# Substitutions in a nanobody designed against a bacterial (p)ppGpp synthase/HD superfamily hydrolase

The target was a bacterial (p)ppGpp synthase/HD superfamily hydrolase, possibly a single domain of it.

Target sequence: MIDKARSFAVAAHGNQLYGDLPYHTHLDAVVGLLEPYGEQAQVIGYLHDVVEDTGVTITQVERLYGKLVADAVEILSDEEGENRALRKIKTYQKMARVKEELQIALVVKVADRLANVQACHEMHRLDKLAMYQKEHEVFRQSLYRPGLCEPLWEELEQAIQS

The binder was a 113-residue nanobody, which started as: DVQLVESGGGLVQPGGSLRLSCAASESIFSGNAMAWYRQGPGEQRELVAVITSTEYTIYADSVKGRFTISRDNAKNMVYLLMSNLRPEDTAVYYCNRIVGEPWGQGTQVTVSS

The predicted pose of the binder on its target:
């Protein structure tokens, strides 16, 4: 399932870049952080941007990977809105209402954010890092759940502050 | 034991100004981003403005340039200064953090010619 999801996502993202690197670089980094959290988290990790960034639909994801994965990917996709800052707030508010089995989407989102922040440090993207630092308070307020992926949160807090 | 009290609403003419206040318990306020929302008749509650604990601000495009959100961290207060008010700003205004319940009773703002 994980290898199938990787191949699907790599094909769907095509020639998309992450900085100067192929987009799968980002996907692999995210999924690497998700290994302790099981196969479904890793599948969702590979698929988390396919609906937002490609022509793949939620219906296609549900058909291929089931309802839980599709619902998680939908939660991870940005809400529509008038400007980036407001769109992100609305997305975080959606995530704040996530409960029970769908909290796996929150784990994936934290790993995604950590991977992005780590990449900012590695690539020296100070503009992007500053953006994540400004968002962090609202991000944490919306996504943090006591006992859920605490090691990822610890790493993220350190990375965002450095 | 969570408490939110909105005040400062009223009836105002178009082009007028009002200053809304929100008293929040420390458990809601301290270290948290705070926001103003509004809900018109028959509408869903919508986000109007956000202010982080470090005073970074975000506004809905419909109010940008006319509304100013601010906070007093020593008093656990959030404010919304509304200027150049329009009839479409008529709503019940609520404050809260970005995530959570409960909601206060809100404060009614009516902009009427």
């Amino acid at each position: 399932m994980i290898d199938k999801a990787r191949s699907f996502a790599v094909a769907a993202h095509g020639n998309q870049l992450y900085g100067d690197l192929p987009y799968h670089t980002h996907l692999d980094a995210v999924v690497g952080l998700l290994e302790p959290y099981g196969e479904q988290a890793q599948v969702i990790g590979y698929l988390h941007d396919v609906v937002e960034d490609t022509g793949v639909t939620i219906t296609q994801v549900e058909r291929l990977y089931g309802k839980l994965v599709a619902d998680a990917v939908e939660i991870l996709s940005d809400e529509e809105g008038e400007n980036r800052a407001l769109r992100k707030i609305k997305t975080y508010q959606k995530m704040a209402r996530v409960k029970e089995e769908l909290q796996i989407a929150l784990v994936v989102k934290v790993a995604d954010r950590l991977a992005n922040v780590q990449a900012c440090h590695e690539m020296h993207r100070l503009d992007k890092l500053a953006m994540y630092q400004k968002e962090h308070e609202v991000f944490r307020q919306s996504l943090y759940r006591p006992g859920l992926c605490e090691p990822l949160w610890e790493e993220l807090e350190q990375a965002i502050q450095s | 034991d969570v408490q939110l009290v909105e005040s400062g609403g009223g009836l105002v003419q178009p082009g007028g100004s009002l200053r809304l206040s929100c008293a929040a318990s420390e458990s809601i306020f301290s270290g948290n981003a705070m926001a103003w929302y509004r809900q018109g008749p028959g509408e869903q509650r919508e986000l109007v403005a956000v202010i982080t604990s470090t005073e970074y601000t975000i506004y809905a495009d419909s109010v940008k340039g006319r509304f100013t959100i601010s906070r007093d961290n020593a008093k656990n207060m959030v404010y919304l200064l509304m200027s150049n008010l329009r009839p479409e700003d008529t709503a019940v205004y609520y404050c809260n953090r970005i995530v959570g319940e409960p909601w206060g009773q809100g404060t009614q703002v009516t902009v009427s010619s």

The site on the target was mostly helical. One stretch supplied Ala85, Leu86, Ile89, Tyr92, Gln93 and Ala96, another supplied Lys134, Glu137, Val138, Gln141 and Ser142, and a loop added Glu82 and Asn83. Numbering runs sequentially along each chain and follows no antibody scheme.

All structures and outcomes here came from computation, and no affinity was measured. Each candidate was built on, and compared with, the best design so far, called the baseline.

1. The substitution p.Ile98Thr, in CDR3, was expected to leave the complex about as strong as before. The binder's isoleucine had rested against target Ile89 and Val138. Threonine kept Val138, gave up Ile89 and made a backbone hydrogen bond to target Gln93, perhaps an even trade. The baseline kept isoleucine.

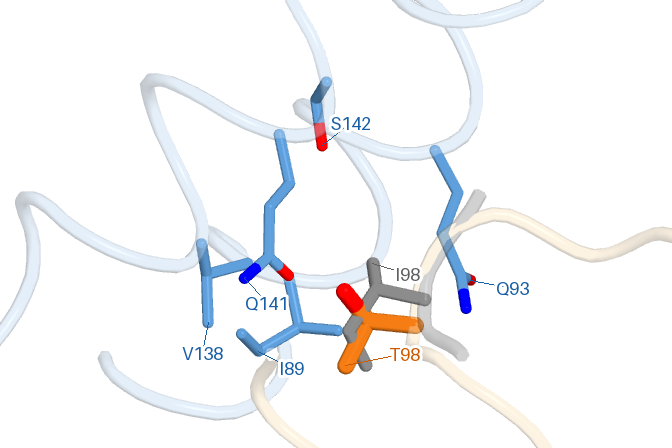
The p.Ile98Thr substitution, with the old side chain in gray, the new one in orange, and target residues including Ile89, Gln93 and Val138 in blue. Throughout, dashed lines are the polar contacts of just the one model drawn; the description keeps to bonds found in a majority of the models.

2. With p.Gly31Ala in CDR1, predicted binding stayed level. Glycine and alanine both merely grazed target Glu137, so the added methyl group apparently found little to grip or disturb. It was not carried forward.

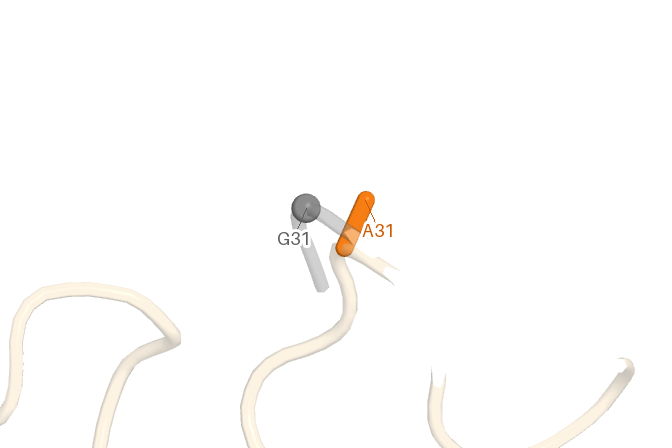
The p.Gly31Ala substitution, with no target residue near enough to be drawn.

3. The p.Ser53Gly variant, altered in CDR2, was predicted to bind on par with the baseline. Serine had made both a backbone and a side-chain hydrogen bond to target Glu137, and glycine retained only the backbone one. The hydroxyl therefore seemed dispensable, although serine stayed in the baseline.

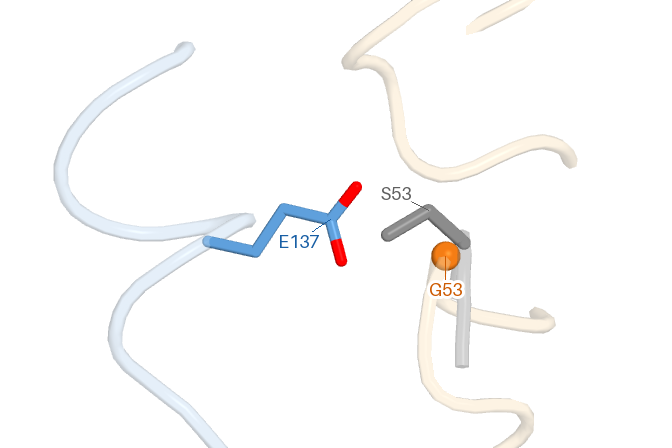
The p.Ser53Gly substitution beside target Glu137.

4. The binder with p.Ser53Arg and p.Tyr56Phe in CDR2 and p.Val99Ile in CDR3 fell far short of the baseline in predicted binding. Its Ser53 had bonded to target Glu137, its Tyr56 had lain against target Lys134, and its Val99 had touched target Ala96 and Ser142. The candidate could not be placed reliably on the target. Crowding by the long arginine was one possibility, but the three effects could not be separated.

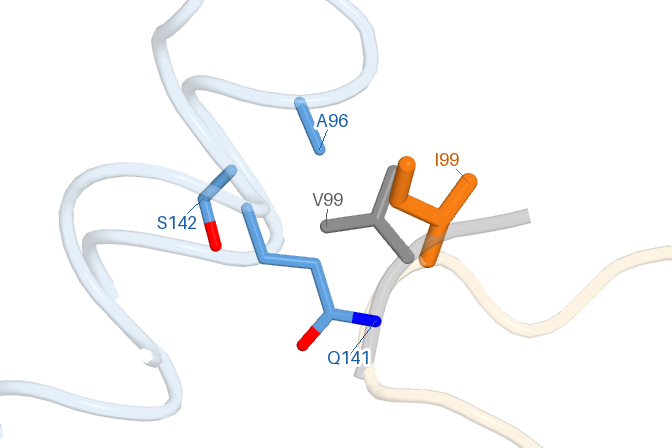
The p.Val99Ile substitution near target Ala96, Gln141 and Ser142.

5. Together, p.Gly31Lys in CDR1, p.Thr52Ser in CDR2 and p.Ile98Leu in CDR3 were expected to weaken the complex. Binder Gly31 and Thr52 had only brushed target Glu137, whereas Ile98 had made hydrophobic contact with target Ile89 and Val138. No trustworthy arrangement emerged for the new complex, so the contacts could not identify a cause.

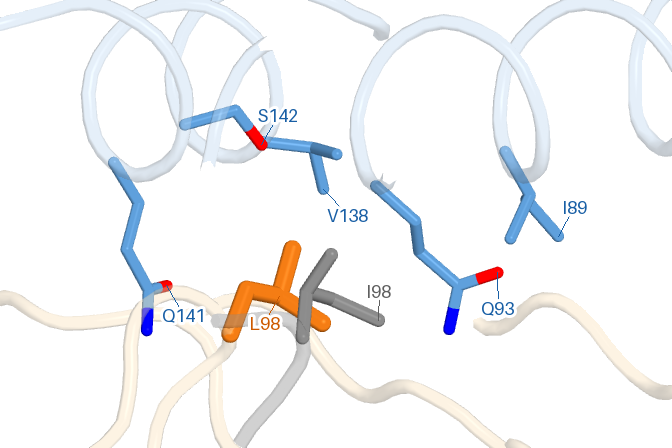
The p.Ile98Leu substitution among target Ile89, Gln93, Val138, Gln141 and Ser142.

6. With p.Ala33Leu in CDR1, computed binding fell sharply. The alanine had sat just within reach of target Glu137, Val138 and Gln141, and the leucine variant gave no dependable structure. Light contact need not mean spare room: a methyl group facing a helix may fit where a larger side chain would push the partners apart.

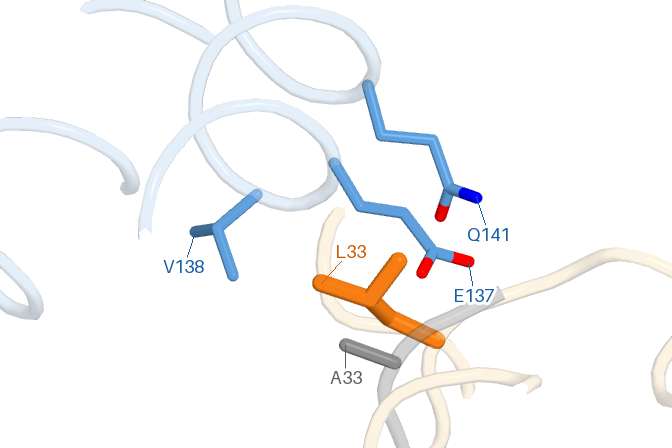
The p.Ala33Leu substitution next to target Glu137, Val138 and Gln141.

7. The p.Ile98Lys variant was predicted to bind far more weakly than the baseline. Its placement was uncertain, but the original side chain had lain against target Ile89 and Val138. Since the small, neutral threonine had been tolerated, the likely difficulty was fitting a long, charged side chain among these nonpolar neighbors.

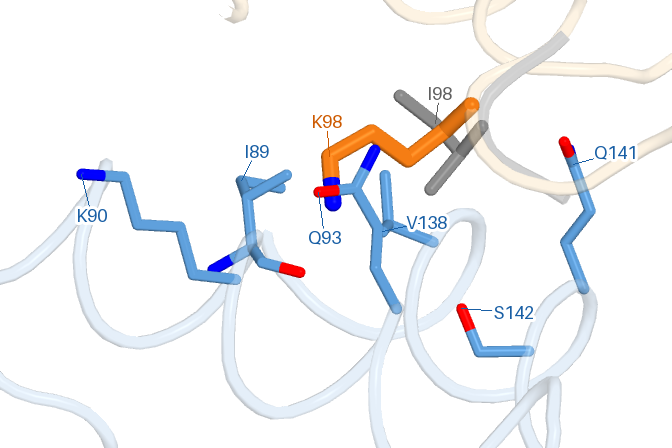
The p.Ile98Lys variant laid onto the baseline's pose, with target residues including Ile89, Lys90, Gln93 and Val138.

8. The binder with p.Val99Met underperformed the baseline in the prediction. Valine had contacted target Ala96 and Ser142, while methionine's contacts could not be assigned with confidence. A longer, flexible hydrophobic chain was apparently not enough to improve this position.

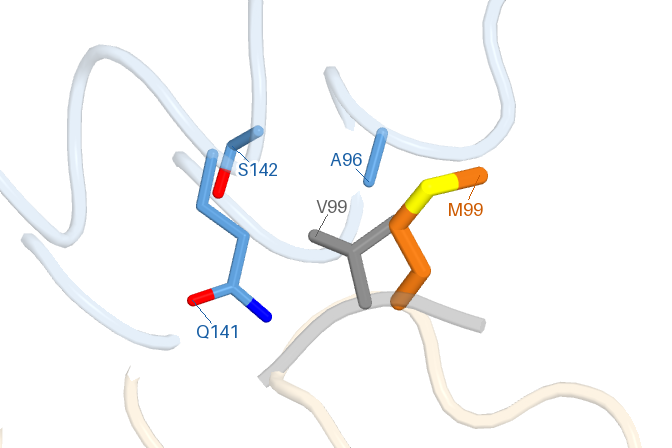
The p.Val99Met substitution with target Ala96, Gln141 and Ser142.

9. The substitution p.Arg97Lys, in CDR3, was expected to leave the strength of the complex essentially unchanged. Both side chains carried a positive charge, and both residues only skimmed target Gln141, which probably explained the indifference. Arginine was retained.

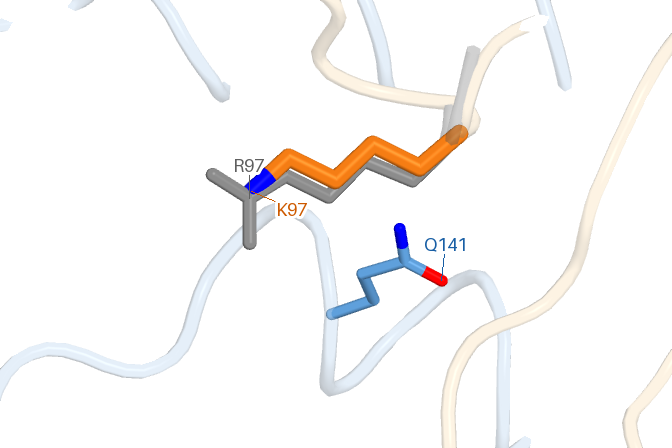
The p.Arg97Lys substitution near target Gln141.

10. With p.Asn32Tyr in CDR1, predicted binding rose. Asparagine had both hydrogen-bonded to target Gln141 and rested against it. Tyrosine kept the packing without that bond, and elsewhere binder Ile98 gained contact with target Gln93. The broad ring may have covered the glutamine better or seated the binder a little differently. This candidate became the baseline.

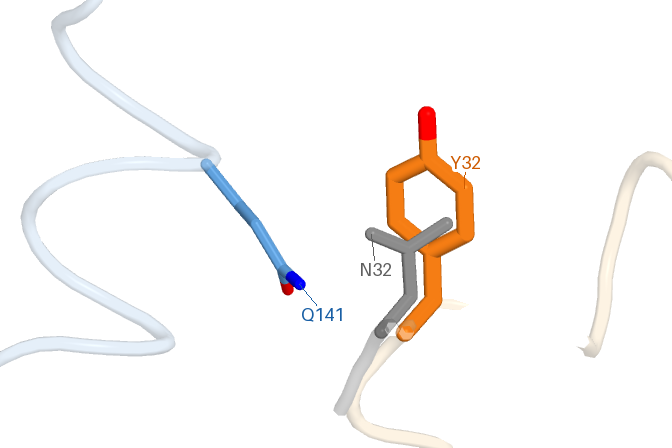
The p.Asn32Tyr substitution beside target Gln141.

11. The variant combining p.Thr54Trp in CDR2 with p.Ile98Leu and p.Val99Phe in CDR3 was predicted to bind far more strongly than the baseline. Threonine had hardly reached target Glu137, whereas tryptophan lay against target Lys134, whose long aliphatic stem suits an aromatic face. Leucine preserved the packing against target Ile89 and Val138, lost that against Gln93, and made its backbone hydrogen bond to Gln141 in place of Gln93. Valine had touched only target Ala96 in this baseline, but phenylalanine spanned both helical stretches, meeting Tyr92, Gln93, Ala96, Val138, Gln141 and Ser142. Elsewhere, binder Gly31 lost a backbone hydrogen bond to target Gln141, framework Tyr37 its hydrogen bond to target Gln93, and framework Leu47 its contact with target Leu86. The new packing presumably outweighed these losses, though no single substitution could be credited. All three were carried forward with Tyr32.

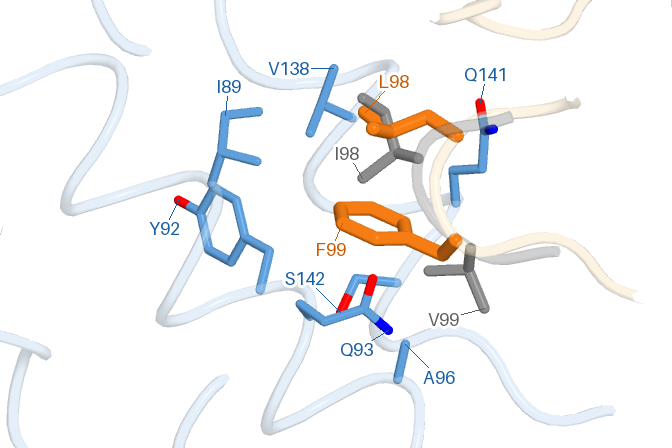
The p.Val99Phe and p.Ile98Leu substitutions among target Ile89, Tyr92, Gln93, Ala96, Val138, Gln141 and Ser142.

12. The binder with p.Phe99Arg trailed the new baseline by a wide margin in computed binding. The ring had been surrounded by target residues including Tyr92, Ala96 and Val138, and no convincing complex was found with arginine. A charged group would probably have had to shed water to enter this partly nonpolar patch, with little in return.

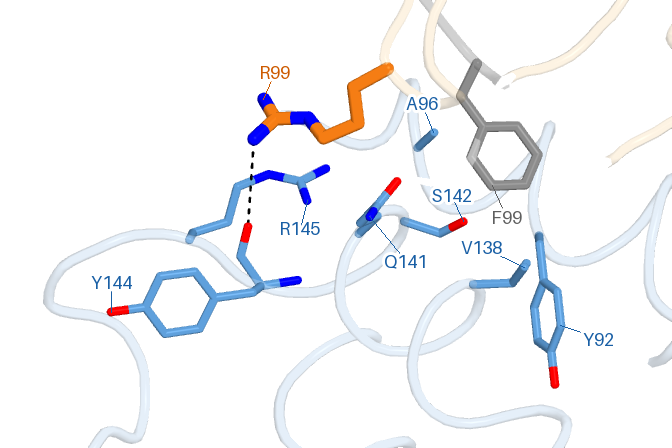
The p.Phe99Arg substitution with target residues including Tyr92, Ala96, Val138, Tyr144 and Arg145.

13. The substitution p.Ser53Asn was expected to weaken the complex greatly. The backbone hydrogen bond to target Glu137 survived, but the side-chain bond disappeared, and neighboring binder Trp54 lost its contact with target Lys134. Glycine had given up the same bond harmlessly in the starting design, so the likelier explanation was that asparagine's extra bulk disturbed the loop.

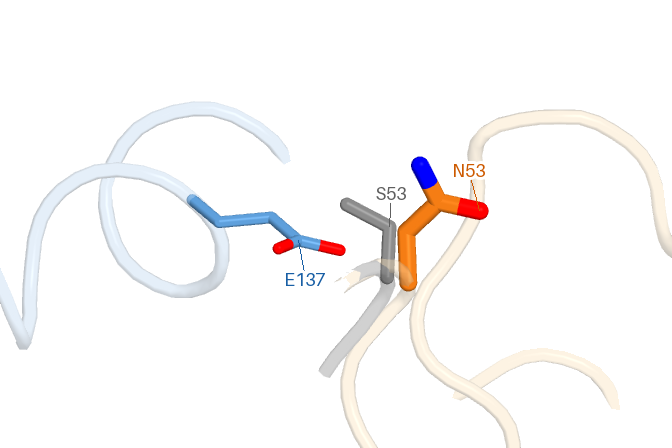
The p.Ser53Asn substitution next to target Glu137.

14. With p.Tyr32Arg and p.Ala33Asp in CDR1 and p.Thr52Met in CDR2, predicted binding dropped steeply. Binder Tyr32 had leaned on target Gln141, Ala33 had made backbone hydrogen bonds to target Glu137 and Gln141, and Thr52 had lightly touched target Glu137 and Val138. The new geometry was unresolved. An aspartate so near Glu137 might have been repelled, although either accompanying substitution could also have contributed.

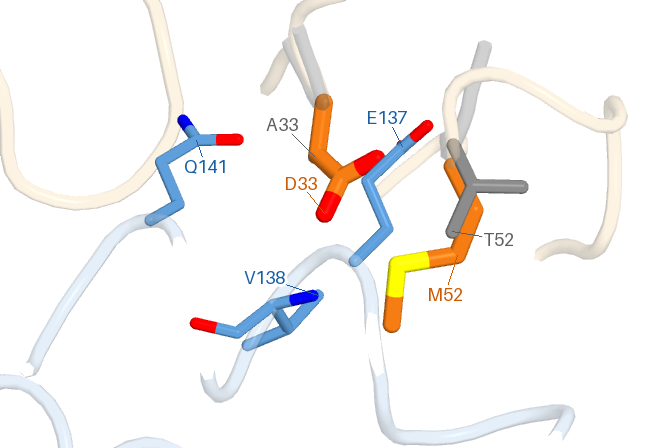
The p.Ala33Asp and p.Thr52Met substitutions, with the variant laid onto the baseline's pose, near target Glu137, Val138 and Gln141.

15. The p.Phe99Ala variant was predicted to show far weaker binding than the baseline. Of the ring's broad footprint on the target, alanine kept only Gln93. Binder Tyr37 regained its hydrogen bond to target Gln93, Leu47 returned to target Leu86, and Leu98 picked up contact with target Gln93, yet these did not compensate. This single substitution indicated that the modelled interface depended heavily on the phenyl ring.

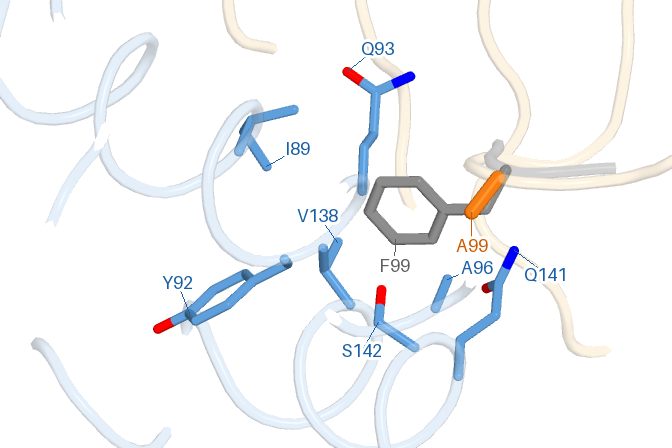
The p.Phe99Ala substitution with target residues including Tyr92, Gln93, Ala96 and Val138.

16. The binder with p.Tyr32Arg, p.Ser53Lys and p.Arg97Phe, one in each CDR, was computed to bind far less well than the baseline. Its Tyr32 had packed against target Gln141, which its Arg97 scarcely reached, and its Ser53 had bonded to target Glu137. No reliable pose showed what replaced these contacts. Lysine might look a natural partner for glutamate, but crowding at position 53 would fit the earlier candidates, even though its effect was not isolated here.

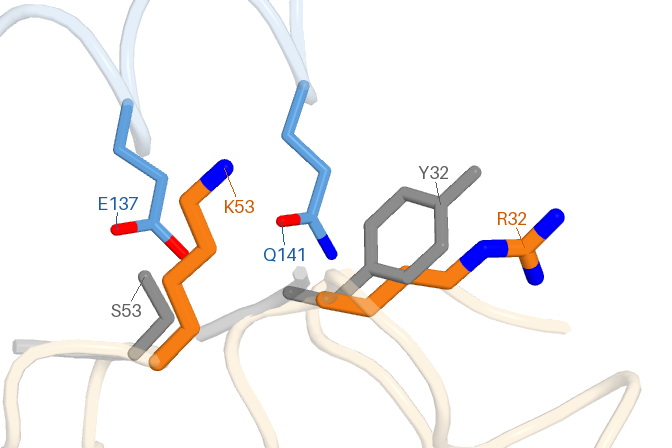
The p.Ser53Lys and p.Tyr32Arg substitutions near target Glu137 and Gln141.

The best design was candidate 11, which carried p.Asn32Tyr, p.Thr54Trp, p.Ile98Leu and p.Val99Phe. It was predicted to bind far better than the starting nanobody, and its interface was modelled with confidence.

Final sequence: DVQLVESGGGLVQPGGSLRLSCAASESIFSGYAMAWYRQGPGEQRELVAVITSWEYTIYADSVKGRFTISRDNAKNMVYLLMSNLRPEDTAVYYCNRLFGEPWGQGTQVTVSS

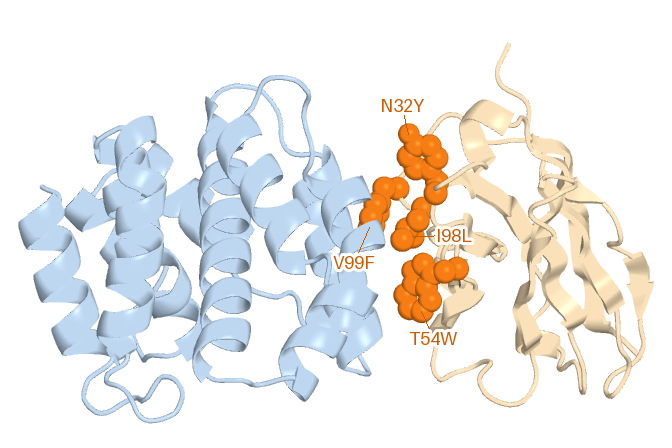
The whole final complex, with the target in pale blue, the binder in pale orange and the side chains that differ from the start as orange spheres.

Against this target, the predictions favored phenylalanine at binder position 99, bridging the two helical stretches from Tyr92 and Ala96 to Val138 and Ser142. Beside it, position 98 suited an uncharged side chain of moderate size against target Ile89 and Val138. Tyrosine was preferred to asparagine at position 32, against target Gln141. Tryptophan at position 54 covered target Lys134, although its benefit was never tested alone.

The predictions also favored small residues at binder positions 33 and 53, where backbone hydrogen bonds held the loops close to target Glu137. Binder Leu47 and Ile58 added packing against target Ile89, and binder Asp61 hydrogen-bonded to target Asn83 while lying against the like-charged Glu82, but none of these was varied. The changes to avoid, as modelled, were extra bulk at 33 or 53, positive charge at 98 or 99, and a very small or a long, flexible side chain at 99.